# Side-chain replacements in a minibinder against a KTSC domain-containing protein

A phenylalanine on a β-strand marks the binding site on the target, a KTSC domain-containing protein from Thermomonosporaceae. Around its ring lie a glutamate, an arginine and several small residues.

Target sequence: MVLTPISSSHLLAAGYDSTTRTLSVQFKGGEIYQYFEVPGSIYEEMVRAQPHPWSAVNRTLRAGYAYRRLS

Starting binder, a helical protein of 86 residues: MSIEEELDEIEAELERLPSSASLDDVRRLYEKKRRAMKALAREQARQGGGDPAAMARNSRIIDRLESISKRMARKFGAKYKAVLEQ

The two are predicted to dock like this:
Amino acid sequence: MVLTPISSSHLLAAGYDSTTRTLSVQFKGGEIYQYFEVPGSIYEEMVRAQPHPWSAVNRTLRAGYAYRRLS
Amino acid sequence: MSIEEELDEIEAELERLPSSASLDDVRRLYEKKRRAMKALAREQARQGGGDPAAMARNSRIIDRLESISKRMARKFGAKYKAVLEQ
């Protein structure tokens, strides 16, 4: 799992694994969440939406994708 | 059929398929995996969060699904990547 710093008021970092289609996000509080079977276009949207990457995608992620908290 | 039983079938099919399997065979296996992941998403929505036993089971299912994805990538290579792009 590779996380890259991202400009955001909510996130510290995000990353995307194209083999598993897994989106990982780390929040300012340190907690890490993973969302599964996520299209790469959603990650691209997050990157383009800086400094508001989480606001751009969070409703979509919560509506249709399996997830877990790592920390 | 439980999600775990669906995964048992997917894992068995993944083992049986040759590395030379057709694009259609790889696509069908991937769609079974996607259906299992969607079933998990629906169960998580019903769970509402906060139950440690449910969270642990969900994590084990996710580990199996990610392992299946990595195994498909290794076994089928470009065919798997082509399926992901659809």

All structures and outcomes described here come from computational prediction and evaluation of the interface, not from measurement.

In the starting model, binder helix 2 lies against target F36, E37 and the stretch from Y65 to Y67. Helix 3 meets target T20, T22, F36 and R68, while helix 4 reaches T19 and R21. Each design is made from the best design so far and compared with it.

## M37→L

The replacement M37→L in helix 2 is computed to be unfavorable. Methionine rests against target F36, E37 and A66, whereas leucine reaches only E37. Both are hydrophobic, but the shorter, branched side chain probably cannot span the same surface. M37 stays.

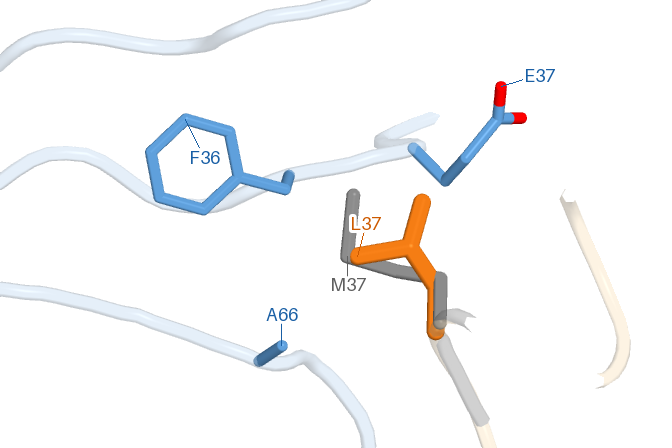
Binder M37→L, with the old side chain in gray, the new one in orange and target F36, E37 and A66 in blue. These views use one predicted model apiece and draw its polar contacts as dashes; the description keeps to bonds found in a majority of the models.

## Q44→F

For Q44→F, also in helix 2, the computed effect is unfavorable. Glutamine lies against target A66 and Y67 and hydrogen-bonds to the Y67 backbone. Phenylalanine cannot form that bond and only grazes Y67. Other binder residues gain contacts nearby, but M37 and E66 both lose touch with target F36. An amide appears to suit this exposed backbone better than a ring, and Q44 is kept.

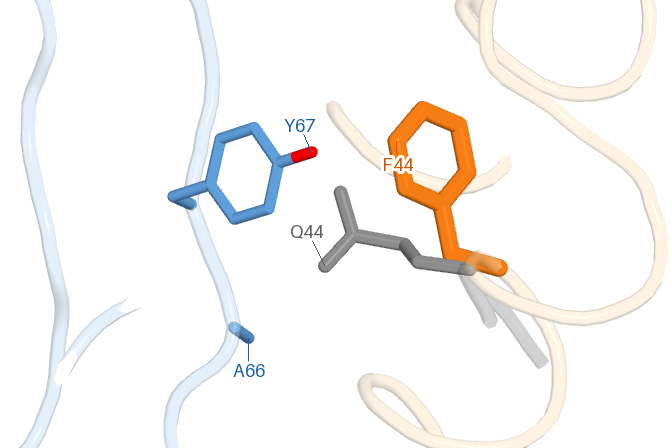
Binder Q44→F beside target A66 and Y67.

## M37→V, S59→P and E66→A

Together, M37→V in helix 2 and S59→P and E66→A in helix 3 are computed to be strongly unfavorable, and none is kept. The binder can no longer be placed reliably on the target. Of the original residues, M37 and E66 touch target F36, while S59 and E66 make polar contacts with target R68. Shorter side chains and a helix-disrupting proline could all contribute.

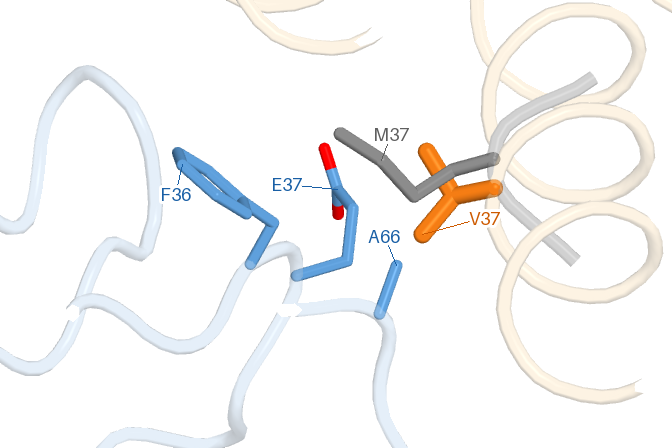
Binder M37→V with target F36, E37 and A66.

## K33→N, D63→Y and E66→D

Combining K33→N in helix 2 with D63→Y and E66→D in helix 3 is computed to be highly unfavorable. Beforehand, binder K33 forms a salt bridge with target E37, and binder D63 and E66 pair with target R68. Removing or shortening these charged side chains may undo the pairing, although the prediction gives no dependable arrangement to inspect. The design is set aside.

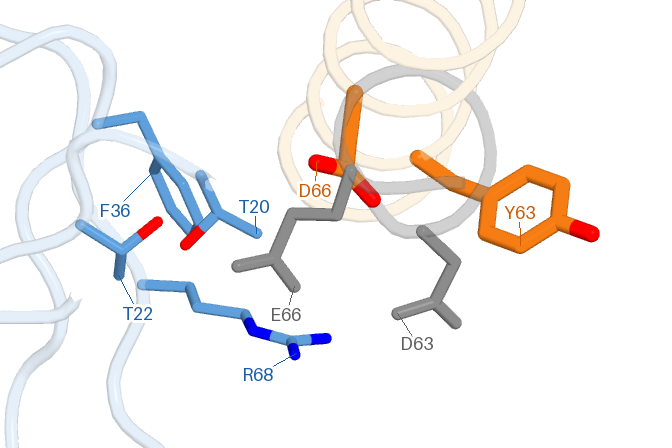
Binder E66→D and D63→Y with target T20, T22, F36 and R68.

## I62→R

On its own, I62→R in helix 3 is computed to be very unfavorable. Isoleucine nestles against target F36 and R68, but with arginine the binder's placement becomes uncertain. A likely reason is that a long, positive side chain replaces a hydrophobic contact right beside the target's own arginine. I62 remains.

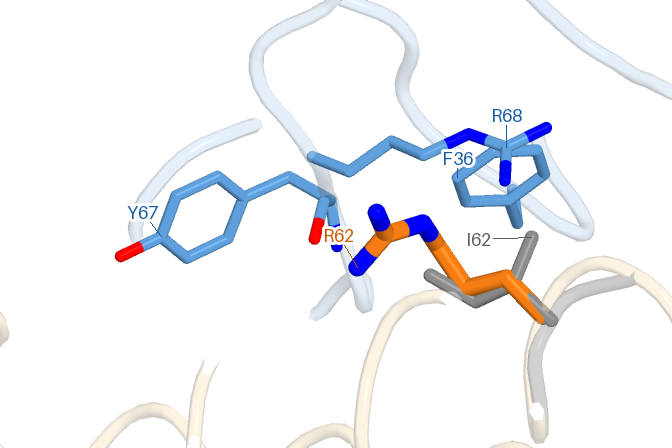
Binder I62→R laid onto the earlier design's pose, with target F36, Y67 and R68.

## M37→F, S59→A and I62→L

The design with M37→F, S59→A and I62→L is computed to be roughly neutral and is not carried forward. Binder F37 still touches target F36 and E37, though not A66, and L62 preserves the contacts with target F36 and R68. Alanine gives up the serine's hydrogen bonding to R68, and contacts with target T19, T20 and T22 lapse elsewhere. Continued hydrophobic cover over F36 may explain the tolerance.

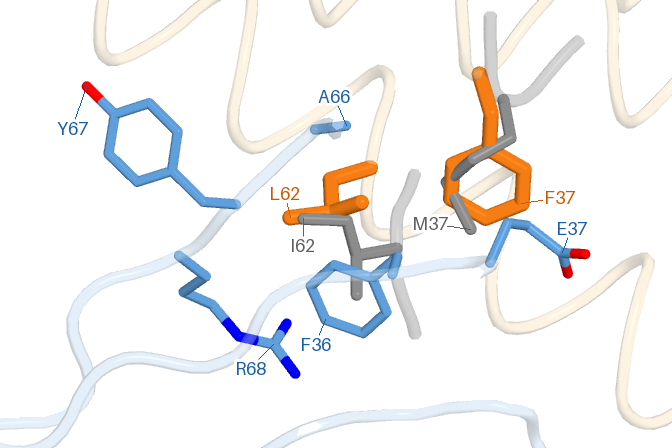
Binder M37→F and I62→L with target F36, E37, A66, Y67 and R68.

## A45→K

The replacement A45→K in helix 2 is computed to be favorable. Alanine has no consistent contact with the target, while lysine reaches the backbone of target A63 and hydrogen-bonds to it. Its length and terminal amino group appear to extend the interface without costing an existing contact. This becomes the best design so far.

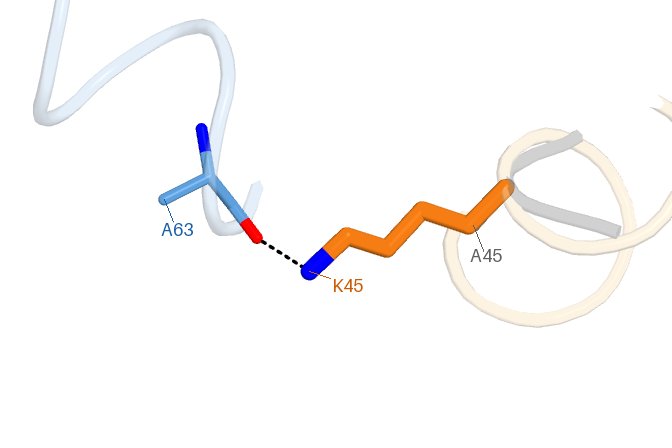
Binder A45→K beside target A63.

## L65→Y

For L65→Y in helix 3, the computed effect is favorable. Leucine does not steadily engage the target. The tyrosine lies against target F36 and E37 and forms hydrogen bonds with E37 and the backbone of target T20. A ring bearing a hydroxyl seems well matched to this partly aromatic, partly polar patch.

The gain comes despite lost contacts between binder M37 and target A66, binder E66 and target T20, and the binder S59 backbone and target R68. Binder Y65 is carried forward with K45.

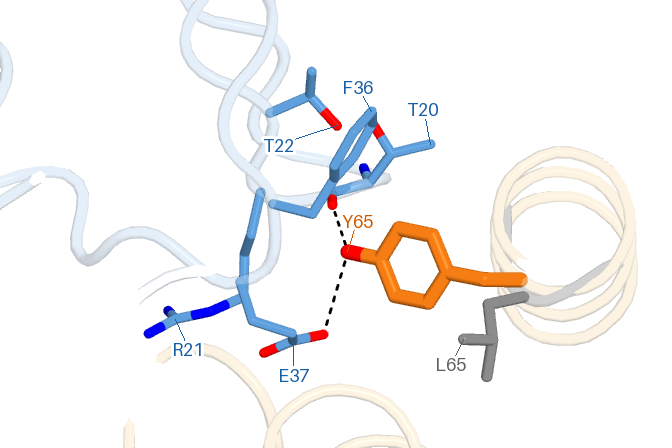
Binder L65→Y with target T20, R21, T22, F36 and E37.

## K70→R

In helix 3, K70→R is computed to make little difference. Arginine keeps the lysine's contact with target T20 and adds a salt bridge to target D17. The new pairing brings no clear predicted benefit, perhaps because water competes for both charges. K70 stays.

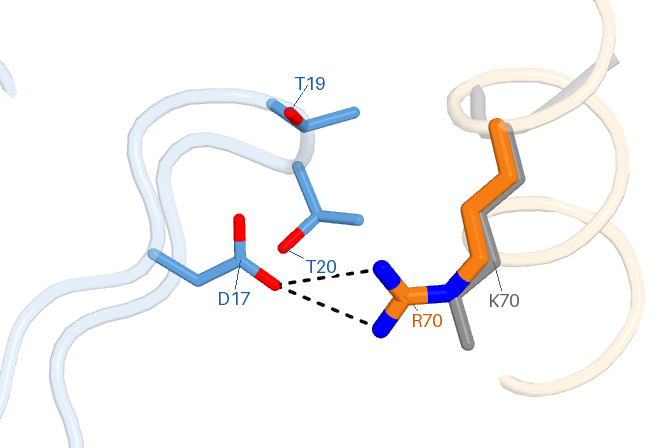
Binder K70→R with target D17, T19 and T20.

## M37→F, A41→R and I62→V

Made together, M37→F and A41→R in helix 2 and I62→V in helix 3 are computed to be strongly unfavorable. Binder R41 retains the alanine's contacts with target Y65 and A66 and adds hydrogen bonds to the target backbone at R62 and Y65. Binder F37 holds on to target F36 but trades E37 for A66, and V62 still touches target F36 and R68.

The binder's own Y65, however, loses its contact with target F36 and its bond to the T20 backbone. Extra bulk on helix 2 may shift the binder enough to dislodge this tyrosine, though no single replacement can be blamed. None is kept.

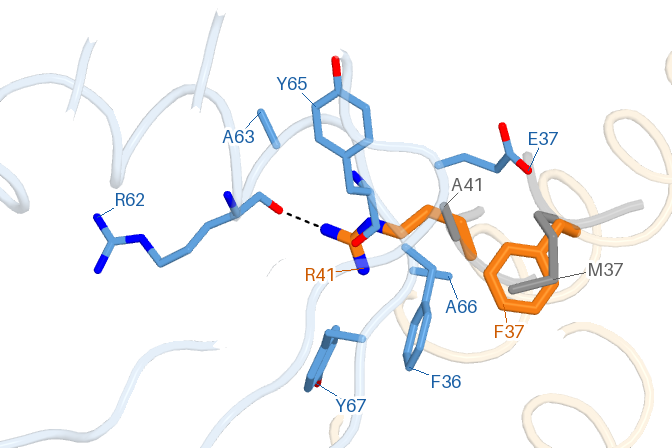
Binder A41→R and M37→F with target F36, E37, R62, Y65 and A66.

## I62→L

Alone, I62→L is computed to be about neutral. Leucine meets target F36 and R68 as isoleucine does, and the binder S59 backbone regains its hydrogen bond to R68. The position apparently accepts either branching pattern in an aliphatic side chain of this size. The best design so far keeps I62.

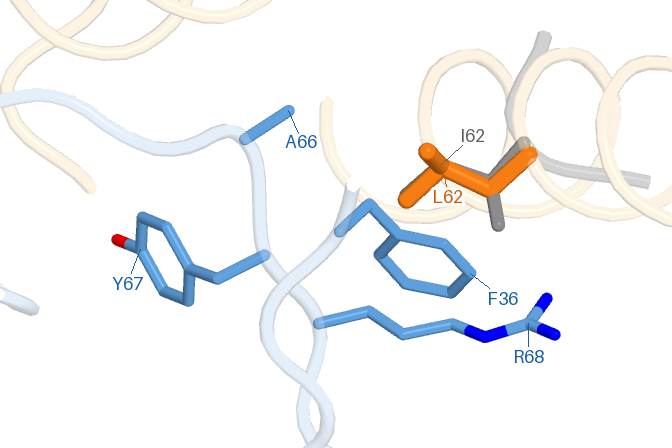
Binder I62→L with target F36, A66, Y67 and R68.

## R34→K, Q44→N and I62→F

The computed outcome of R34→K and Q44→N in helix 2, with I62→F in helix 3, is highly unfavorable. Binder position 34 only brushes target E37 with either residue. Asparagine, shorter than glutamine, loses the hydrogen bond to the target Y67 backbone and merely skims A66 and Y67. Binder F62 spreads beyond target F36 and R68 onto A66 and Y67. The lost bond, crowding by the ring, or both could be responsible, and the design is dropped.

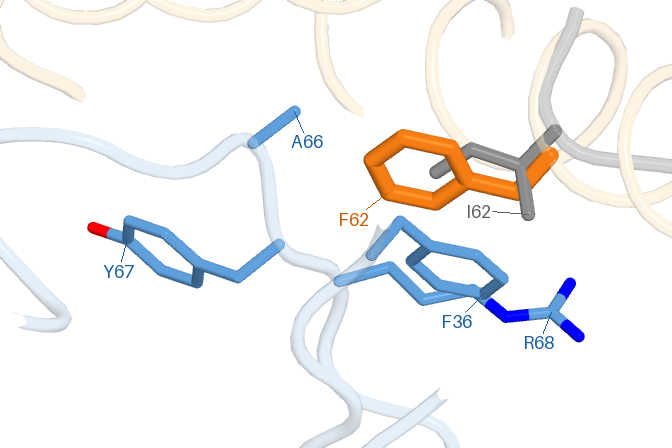
Binder I62→F with target F36, A66, Y67 and R68.

## S59→I

The helix 3 replacement S59→I is computed to be unfavorable. Serine hydrogen-bonds to target R68, whereas isoleucine makes no lasting target contact. Alanine also loses this bond in the earlier, neutral combination, so either its companion replacements compensate or isoleucine's branched bulk carries a cost of its own. S59 is retained.

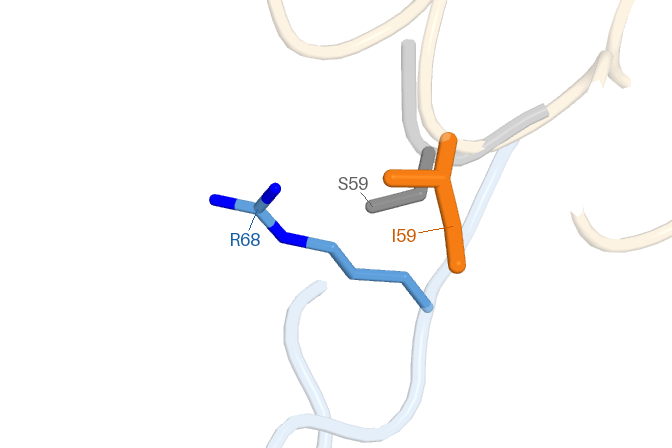
Binder S59→I beside target R68.

## Y30→S, A53→E and E66→L

Together, Y30→S in helix 2 and A53→E and E66→L in helix 3 are computed to be favorable. Serine gives up the tyrosine's hydrogen bonds to target R21 and E37, and binder position 53 has no regular target contact before or after. Binder L66 loses the salt bridge to target R68 but lies against both F36 and T20.

A nonpolar neighbor may suit the F36 ring better than a carboxylate does, especially as binder D63 still pairs with R68. No design isolates that replacement, however, so the credit belongs to the set. All three are carried forward.

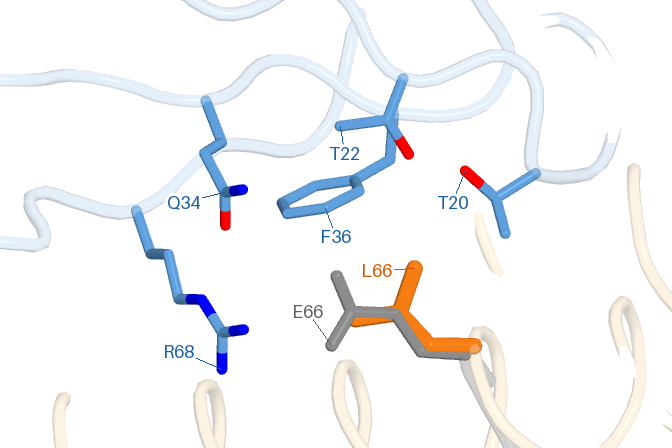
Binder E66→L with target T20, T22, Q34, F36 and R68.

## K38→L, L66→H and Y80→T

The combination of K38→L, L66→H and Y80→T, in helices 2, 3 and 4 respectively, is computed to be essentially neutral. Binder L38 makes a glancing contact with target G64 that lysine lacks. Histidine keeps the contacts with target T20 and F36 and adds a hydrogen bond to T22, while threonine loses the tyrosine's bond to the target T19 backbone. Gains and losses may cancel, and the set is not adopted.

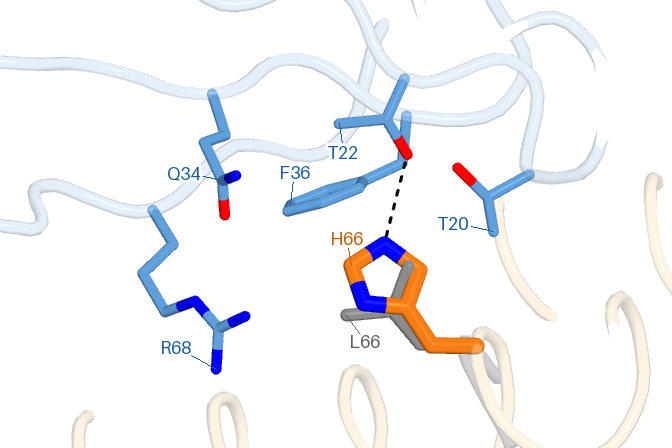
Binder L66→H with target T20, T22, Q34, F36 and R68.

## K33→N, L40→I and I62→F

A design carrying K33→N and L40→I in helix 2 and I62→F in helix 3 is computed to be unfavorable. Asparagine forfeits the salt bridge to target E37, and binder Y65 loses its hydrogen bond to that residue's backbone. Binder I40 touches target A66 as leucine does, while F62 again extends onto target A66 and Y67. Poorer engagement of E37 and the larger ring are both plausible causes. These replacements are not kept.

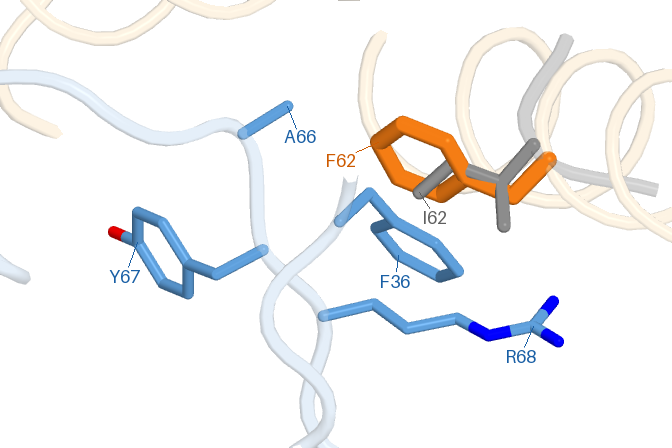
Binder I62→F near target F36, A66, Y67 and R68.

## The resulting design and the preferences of the site

The best design overall carries Y30→S, A45→K, A53→E, L65→Y and E66→L. It is computed to be far more favorable than the starting binder, and its interface is predicted with confidence.

Final sequence: MSIEEELDEIEAELERLPSSASLDDVRRLSEKKRRAMKALAREQKRQGGGDPEAMARNSRIIDRYLSISKRMARKFGAKYKAVLEQ

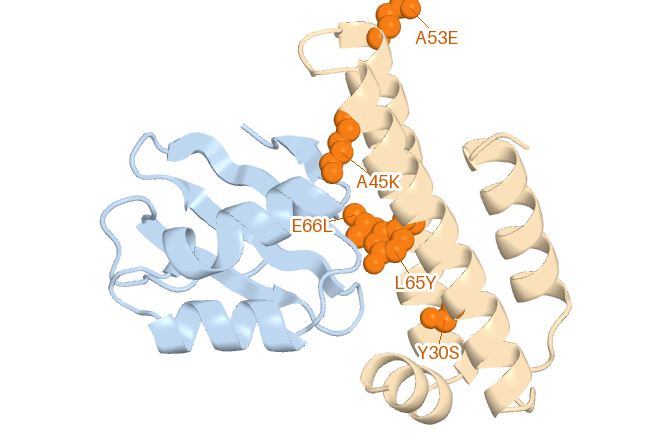
The whole final complex, with the target in pale blue, the binder in pale orange and side chains that differ from the start as orange spheres.

The predictions favor a binder that surrounds target F36 with well-fitted, largely hydrophobic side chains. These are methionine at binder position 37, isoleucine or leucine at 62, and at 65 a tyrosine that also hydrogen-bonds to target T20 and E37. Leucine fits at 66 and histidine appears tolerated, although both are seen only in combinations.

Around this center, the favored designs reach the target backbone with long polar side chains, binder Q44 to target Y67 and binder K45 to target A63. They also retain binder K33 opposite target E37, and binder S59 and D63 beside target R68.

The predictions disfavor leucine at binder position 37, phenylalanine at 44, isoleucine at 59 and especially arginine at 62. Asparagine at 33 or 44, arginine at 41, proline at 59 and phenylalanine at 62 occur only in unfavorable combinations, so the case against each is less certain. Added polar contacts do not by themselves ensure a better prediction, and they seem most useful when the packing around target F36 stays intact.